Fitting a nanobody to a Sphingomonas immunity protein

The site on this target, an immunity protein from a Sphingomonas contact-dependent growth inhibition system, mixes aromatic rings with charged and polar groups across helices and loops. A binder has to cover the rings while replacing the hydrogen bonds that buried polar groups would otherwise make with water.

Target sequence: MSRKRYQLRTEIEQRWPTLYQFLAAYCHQEWPCFHESIGAAIDTAISHYTTEARQRVLKEWRNCNETLMSVDDVRFALNDGFGVCMMFRKPIDGRNFWNTVYDKLIVSVRDEFGERWNP

Starting nanobody: QVQLVESGGGLVQAGGSLRLSCAASESLSSDTIVGWFRQAPGPEREFVATILLGSGRTYYRNSVKGRFTISRDNAKNTVYLQMNNMKPEDTAVYYCAAREPPRSPGDRNKVYWGQGTQVTVSS

Here is the predicted structure of the unmutated complex.
């Protein structure tokens, strides 16, 4: 693994451990064998996680979004940092995936805690 | 090396039930996902159901919801698939698989597959 990838992944695991596990464990290199789509992988993760764990992922997502992911192109962080094994053709595809993770998670928590819940 | 052994397959009439077992040769971590997958004659293996060993929480393919139940007995290192109200389209070789997440930077997921067990549903 390159020095840049190793340093990034180490930072991610230290700062956003719950978010890291959520993405790395379900969007891993063999996800197509386990899930019909990457969206289904996220749905599976949401179903497997307790509400408390999903709330932690959302809080970590927010902090990460305001720091590491406050860049034009999030694909390197997604692929080499979080271990999301998906080909993103354009920078917008990476951004859309990143936002979809939040959108699916926030809906799942608000269905339980009400529309006003925020991380 | 973790080995997974499926059992419980066989021939059943439509509407019938079968229970598959997936026995692991040693205990698996609470972070491990175990799933059942199936392959009919055709191009691709498809997921059926998954369970996270630590929480016991599950996720199902839509076409089996309400008919199939995945469960685990961690003391026996075994995951089950209870298949009720079976249909001819459920005919396939069923595989169990276990996926352990990476523990360190640079590590990869460890995935173990069973050898498969044939399930045949006659009309």

All structures and binding changes here are computed, not measured in the lab. Numbering runs sequentially along each chain, rather than by an antibody scheme. Each mutant is compared with the parent sequence, the best design so far, and mutations always refer to the binder.

Q: Is the T50I, G106N mutant predicted to retain less affinity than the parent sequence?

A: Yes, far less. In the parent, CDR2 residue T50 hydrogen-bonds to target H48, and CDR3 residue G106 grazes target M1 and R9. Isoleucine has no hydroxyl for that bond, and asparagine adds bulk. Either could matter, but the mutant has no reliable pose to inspect.

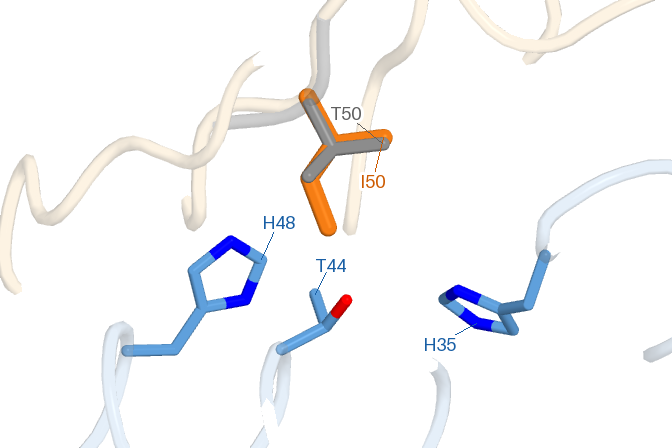
T50I overlaid on the parent pose near target H35, T44 and H48, with the old side chain gray, the new one orange and target residues blue. Each close-up shows one of several predicted models, with close polar atoms joined by dashes; only those that persist from model to model count as bonds in the text.

Q: Are R108L and N109S, both in CDR3, likely to harm binding?

A: No, they are likely to help greatly. Binder position 108 only brushes target Q29, before and after. S109 gives up asparagine's hydrogen bonds to Q29 but forms one to target H28, against which it still packs. The short hydroxyl side chain may suit this histidine, though neither mutation is tested alone. This mutant becomes the parent.

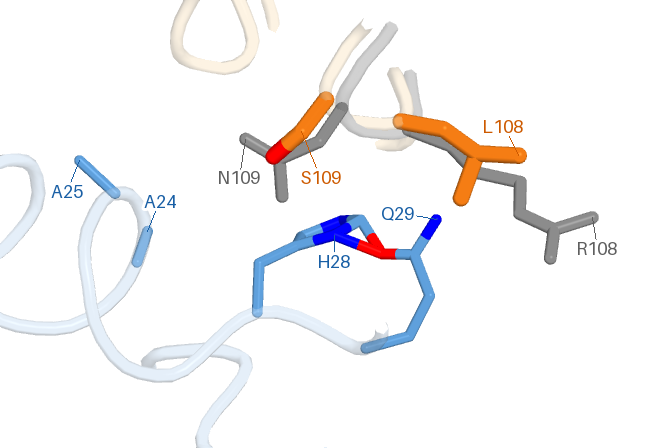
R108L and N109S beside target A24, A25, H28 and Q29.

Q: Is predicted binding preserved, improved or reduced following I51P and P102I?

A: Sharply reduced, with no dependable pose. Binder I51 barely reaches target H48, and binder P102 skims target Y20, Q21 and A24. Such light contacts explain little. Adding one proline and removing another may instead reshape CDR2 and CDR3.

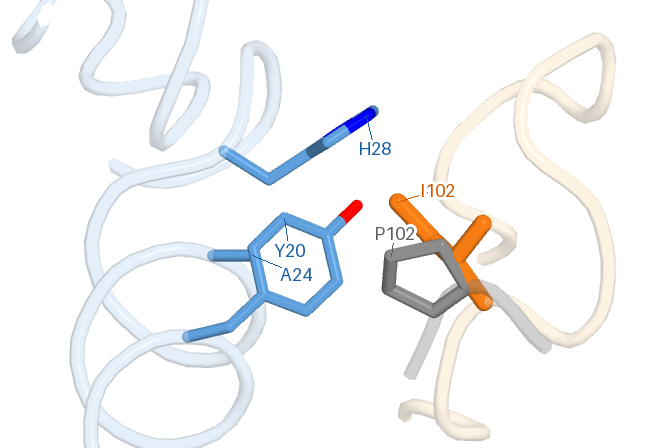
P102I overlaid on the parent pose near target Y20, A24 and H28.

Q: Consider R99P with P105G. Do they raise, lower or preserve predicted binding?

A: They lower it greatly, and the binder's placement becomes uncertain. In the parent's CDR3, R99 hydrogen-bonds to the backbone of target A25 and packs on target F34, while P105 rests on target Y6, R9 and T10. Proline constrains the backbone and glycine frees it, so the loop may lose its shape.

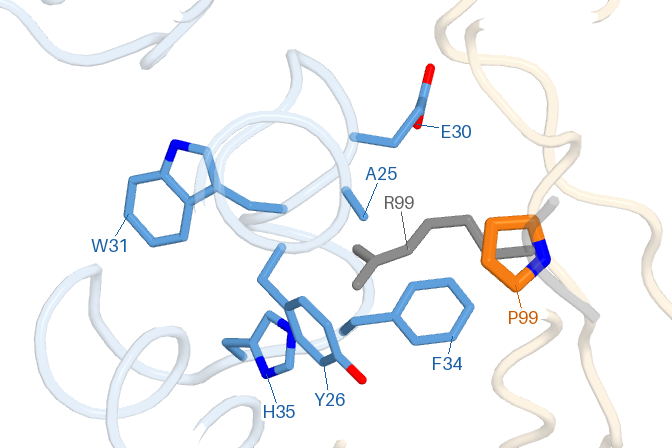
R99P overlaid on the parent pose near target A25, Y26 and F34.

Q: How would you characterise the modelled impact of R99A and S109N on the bound state?

A: It is stabilised. Binder A99 loses arginine's bond to target A25 but packs against target H28 and F34. Binder N109 trades the hydrogen bond to H28 for one from its own backbone to target Q29. Framework W113 gains a hydrogen bond to target E30 and contact with target C33, although binder T58 loses its bond to target S47. A smaller residue at 99 may let the surfaces settle closer. Both mutations are carried forward.

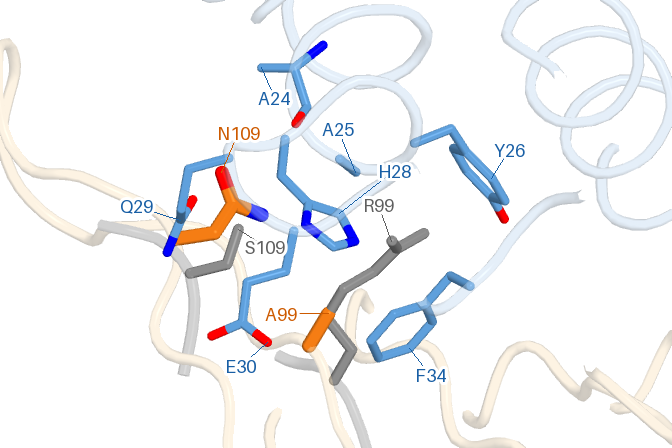
R99A and S109N among target A25, H28, Q29, E30 and F34.

Q: Is the T58L, Y59Q mutant expected to retain less affinity than this parent?

A: Yes, much less, and no trustworthy pose emerges. In CDR2, T58 lightly touches target S47 and H48, whereas Y59 lies along target D43, T44 and S47. Glutamine lacks the flat ring that covers this helix, a plausible cost, though T58L may contribute.

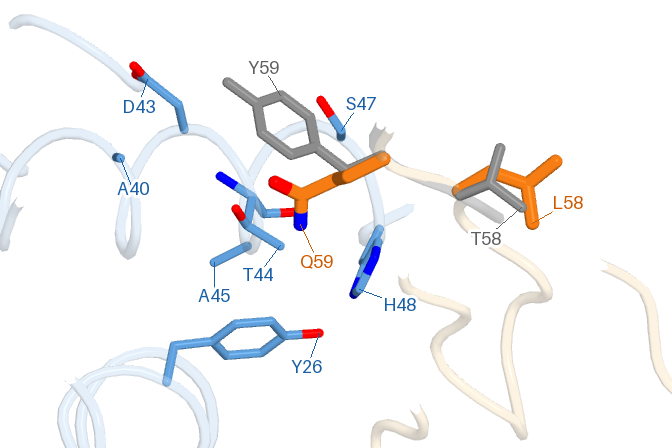
T58L and Y59Q overlaid on the parent pose near target D43, T44, S47 and H48.

Q: Are I51L and R57K likely to be harmful to binding?

A: Yes, likely very harmful, leaving the pose unresolved. Binder R57 hydrogen-bonds to the backbone of target S47 and Y49 and packs on target H48, Y49 and T50. Lysine keeps its positive charge, close to target R54, but offers fewer hydrogen-bonding options. Binder I51 hardly meets the target, yet leucine's different branching could disturb CDR2.

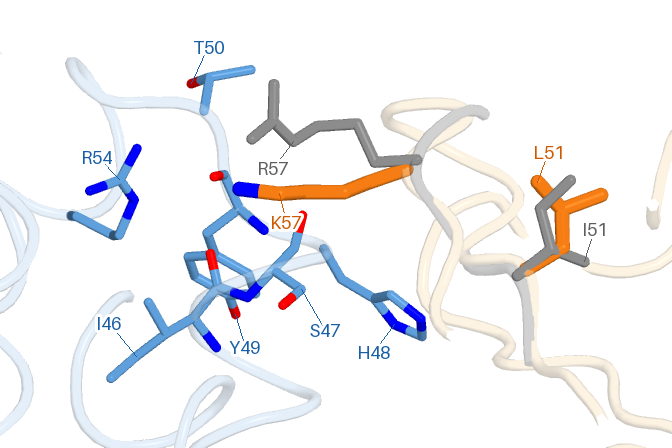
I51L and R57K overlaid on the parent pose near target S47, H48, Y49 and R54.

Q: Following T58A and P105L, is computed binding preserved, improved or reduced?

A: Reduced. Binder A58 touches target S47 and H48 as faintly as threonine does. Binder L105 keeps proline's packing on target Y6, T10 and E13 but loses target R9. That loss, or a looser loop, could account for the decline, though T58A is not excluded.

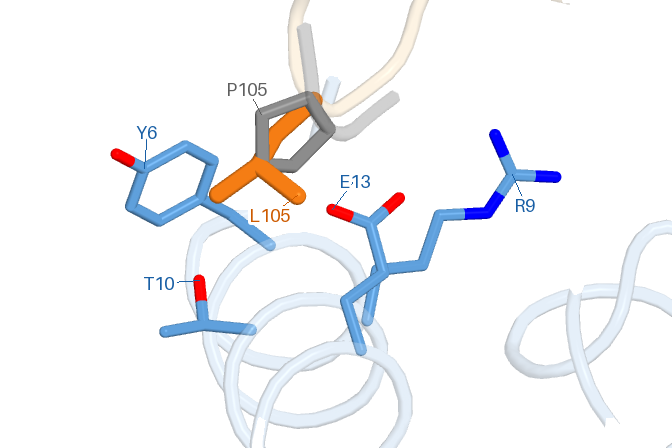
P105L against target Y6, R9, T10 and E13.

Q: Take L108R with N109S. Do they raise, lower or preserve expected affinity?

A: They raise it. Binder R108 packs against target Q29, which leucine only brushes, and S109 keeps asparagine's contacts with target H28 and Q29. Binder S104 gains a hydrogen bond to target E13, and binder P101 and P102 settle on target A25 and A24, while binder P105 leaves target Y6. The gain may come from CDR3 seating better as a whole. This is the new parent, with A99 retained.

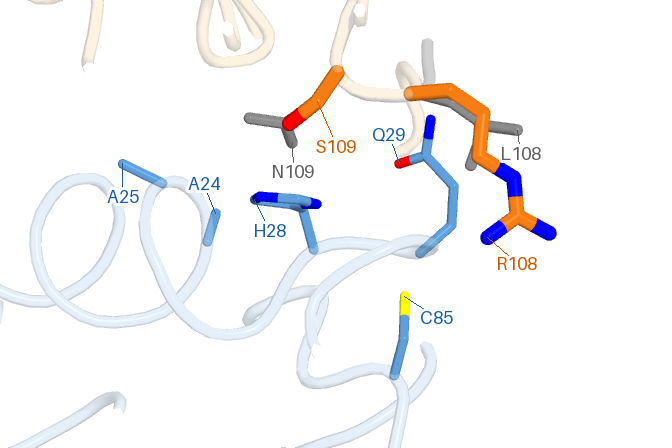
L108R and N109S near target A24, A25, H28 and Q29.

Q: What is the predicted impact of T50I and V111S on the bound state?

A: It is strongly destabilised, with no credible pose. Isoleucine again removes the hydroxyl that binds target H48. Serine shrinks binder V111, which packs on target E30 and F34, and probably covers the phenylalanine less well.

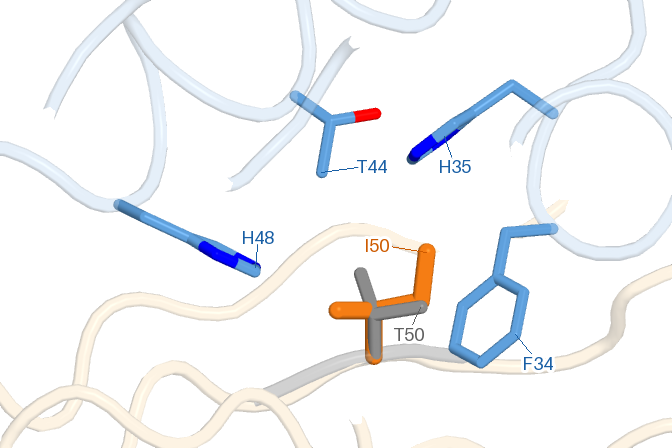
T50I overlaid on the parent pose near target F34, H35, T44 and H48.

Q: Does the R57L, S104K mutant retain less modelled affinity than the parent?

A: No, it retains about the same. Binder L57 packs on target H48, Y49 and T50 as arginine does, without the like charge near target R54. Binder K104 keeps a backbone hydrogen bond to target Y20 but merely packs on target E13, losing serine's bond. Binder S109 gains hydrogen bonds while W113 loses contacts, so gains and losses may cancel. The parent stays unchanged.

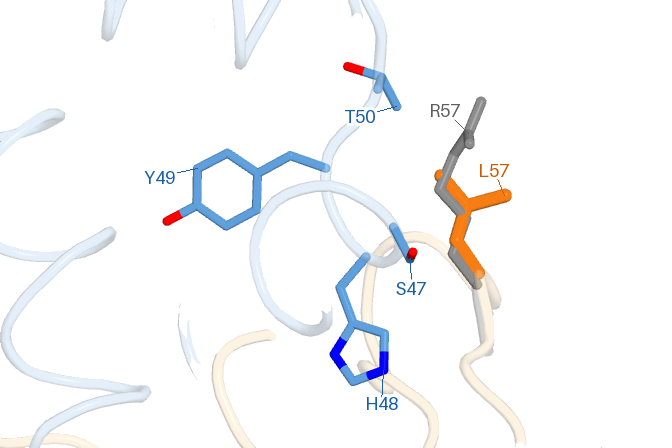
R57L beside target S47, H48, Y49 and T50.

Q: Is the combination of R57S and Y59R likely to hurt binding?

A: Yes, likely severely, and the model finds no firm placement. Serine is probably too short to reproduce binder R57's packing on target H48, Y49 and T50. Arginine at 59 could in principle pair with target D43, but gives up tyrosine's ring.

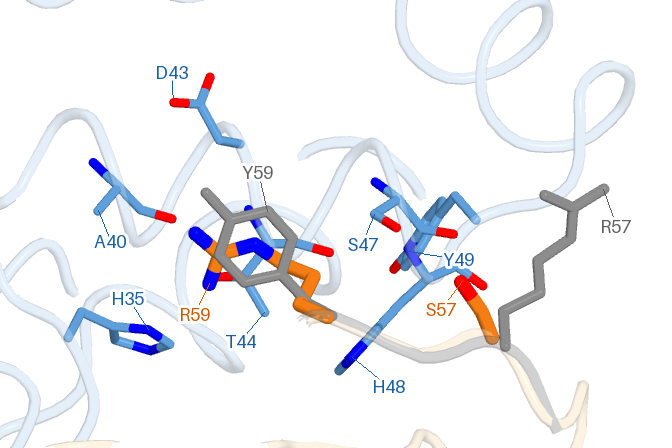
R57S and Y59R overlaid on the parent pose near target D43, T44, S47 and Y49.

Q: Is binding predicted to be preserved, improved or reduced by Y59M and G106L?

A: Greatly reduced, without a reliable pose. Methionine is hydrophobic but may not reproduce binder Y59's flat contact with target D43, T44 and S47. Binder G106 only skims target R9 and Y20, yet leucine there could crowd the loop.

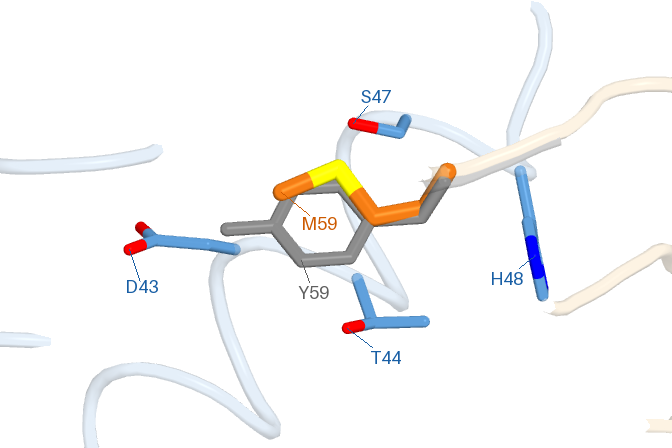
Y59M near target D43, T44, S47 and H48.

Q: Consider I51L with Y59I. Do they raise, lower or preserve computed binding?

A: They lower it steeply, and the pose is uncertain. Isoleucine puts a short, branched group where tyrosine spans the target helix from D43 to S47. I51L, at the fringe of target H48, also appears in an earlier large loss, so either is suspect.

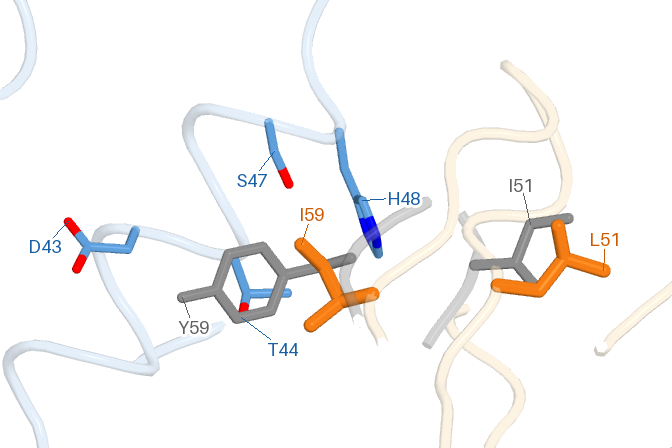
I51L and Y59I near target D43, T44, S47 and H48.

Q: How would you describe the modelled effect of Y59G and A99I on the bound state?

A: It is heavily destabilised, with no convincing pose. Glycine removes the side chain covering target D43, T44 and S47. Isoleucine may also be too bulky where binder A99 meets target H28 and F34.

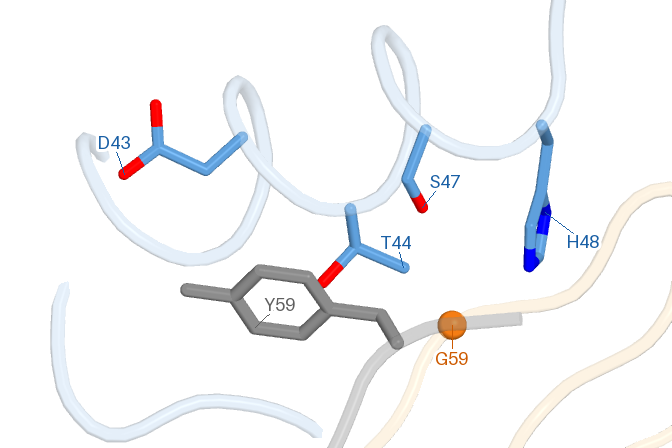
Y59G near target D43, T44, S47 and H48.

Q: Is the T50I, R57I mutant predicted to keep less affinity than the parent?

A: Yes, far less, and its position is poorly defined. Binder R57 packs on target H48, Y49 and T50, and the earlier leucine shows that a hydrophobic residue can do likewise. Suspicion therefore leans toward binder T50's lost hydrogen bond to H48, although isoleucine may fit position 57 less well than leucine.

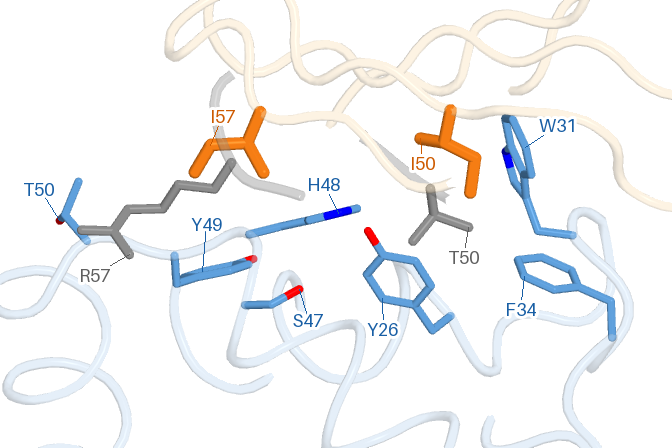
T50I and R57I near target S47, H48, Y49 and T50.

Q: Are I51W and D107R likely to be detrimental to binding?

A: Yes, likely very detrimental. Binder W51 and T50 gain backbone hydrogen bonds to target H48, and R107 grazes target Y20 just as aspartate does. Binder S104 loses its bond to target E13, but these contacts do not explain so large a drop.

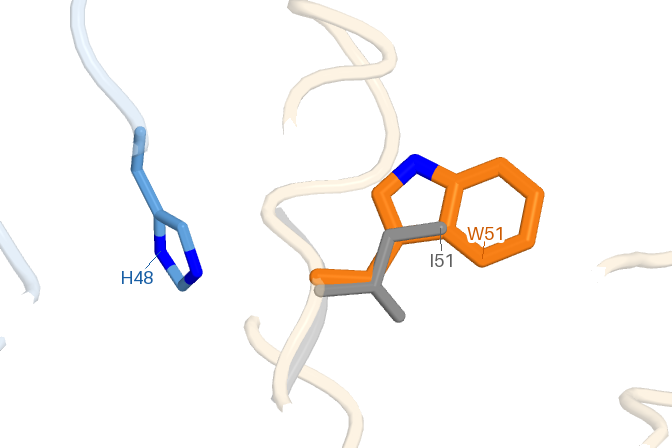
I51W beside target H48.

The best design overall is the parent produced by L108R and N109S. It differs from the start only by R99A and N109S, has a confidently modelled interface, and is predicted to bind far better.

Final nanobody: QVQLVESGGGLVQAGGSLRLSCAASESLSSDTIVGWFRQAPGPEREFVATILLGSGRTYYRNSVKGRFTISRDNAKNTVYLQMNNMKPEDTAVYYCAAAEPPRSPGDRSKVYWGQGTQVTVSS

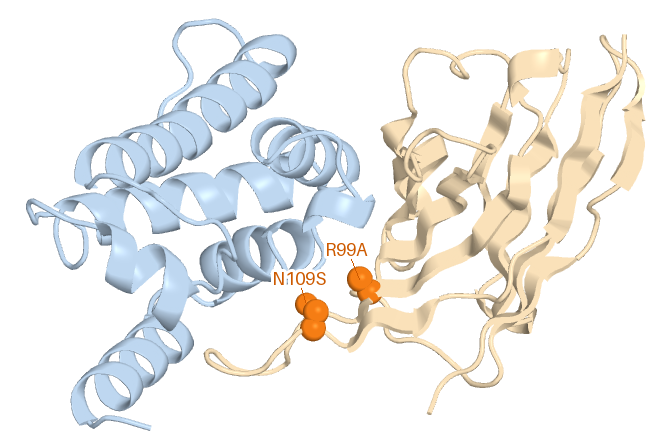
The final complex, with the target pale blue, the binder pale orange and side chains that differ from the start as orange spheres.

The predictions favor a binder that holds the target helix around H48 with CDR2: a hydroxyl at binder position 50 for H48, tyrosine at 59 along target D43, T44 and S47, and arginine or leucine at 57 for packing. Framework F37 and W113, with V111, give target F34 hydrophobic cover, and binder R61 forms a salt bridge with target E36. In CDR3, they favor small A99 and S109 by target H28, accompanied by R108 against target Q29, with the loop's prolines and G106 kept.

They argue against isoleucine at binder position 50, replacing Y59, and altering I51 despite its slight contact. Every mutant carries a pair of mutations, so these preferences are inferences from recurring patterns, not isolated effects.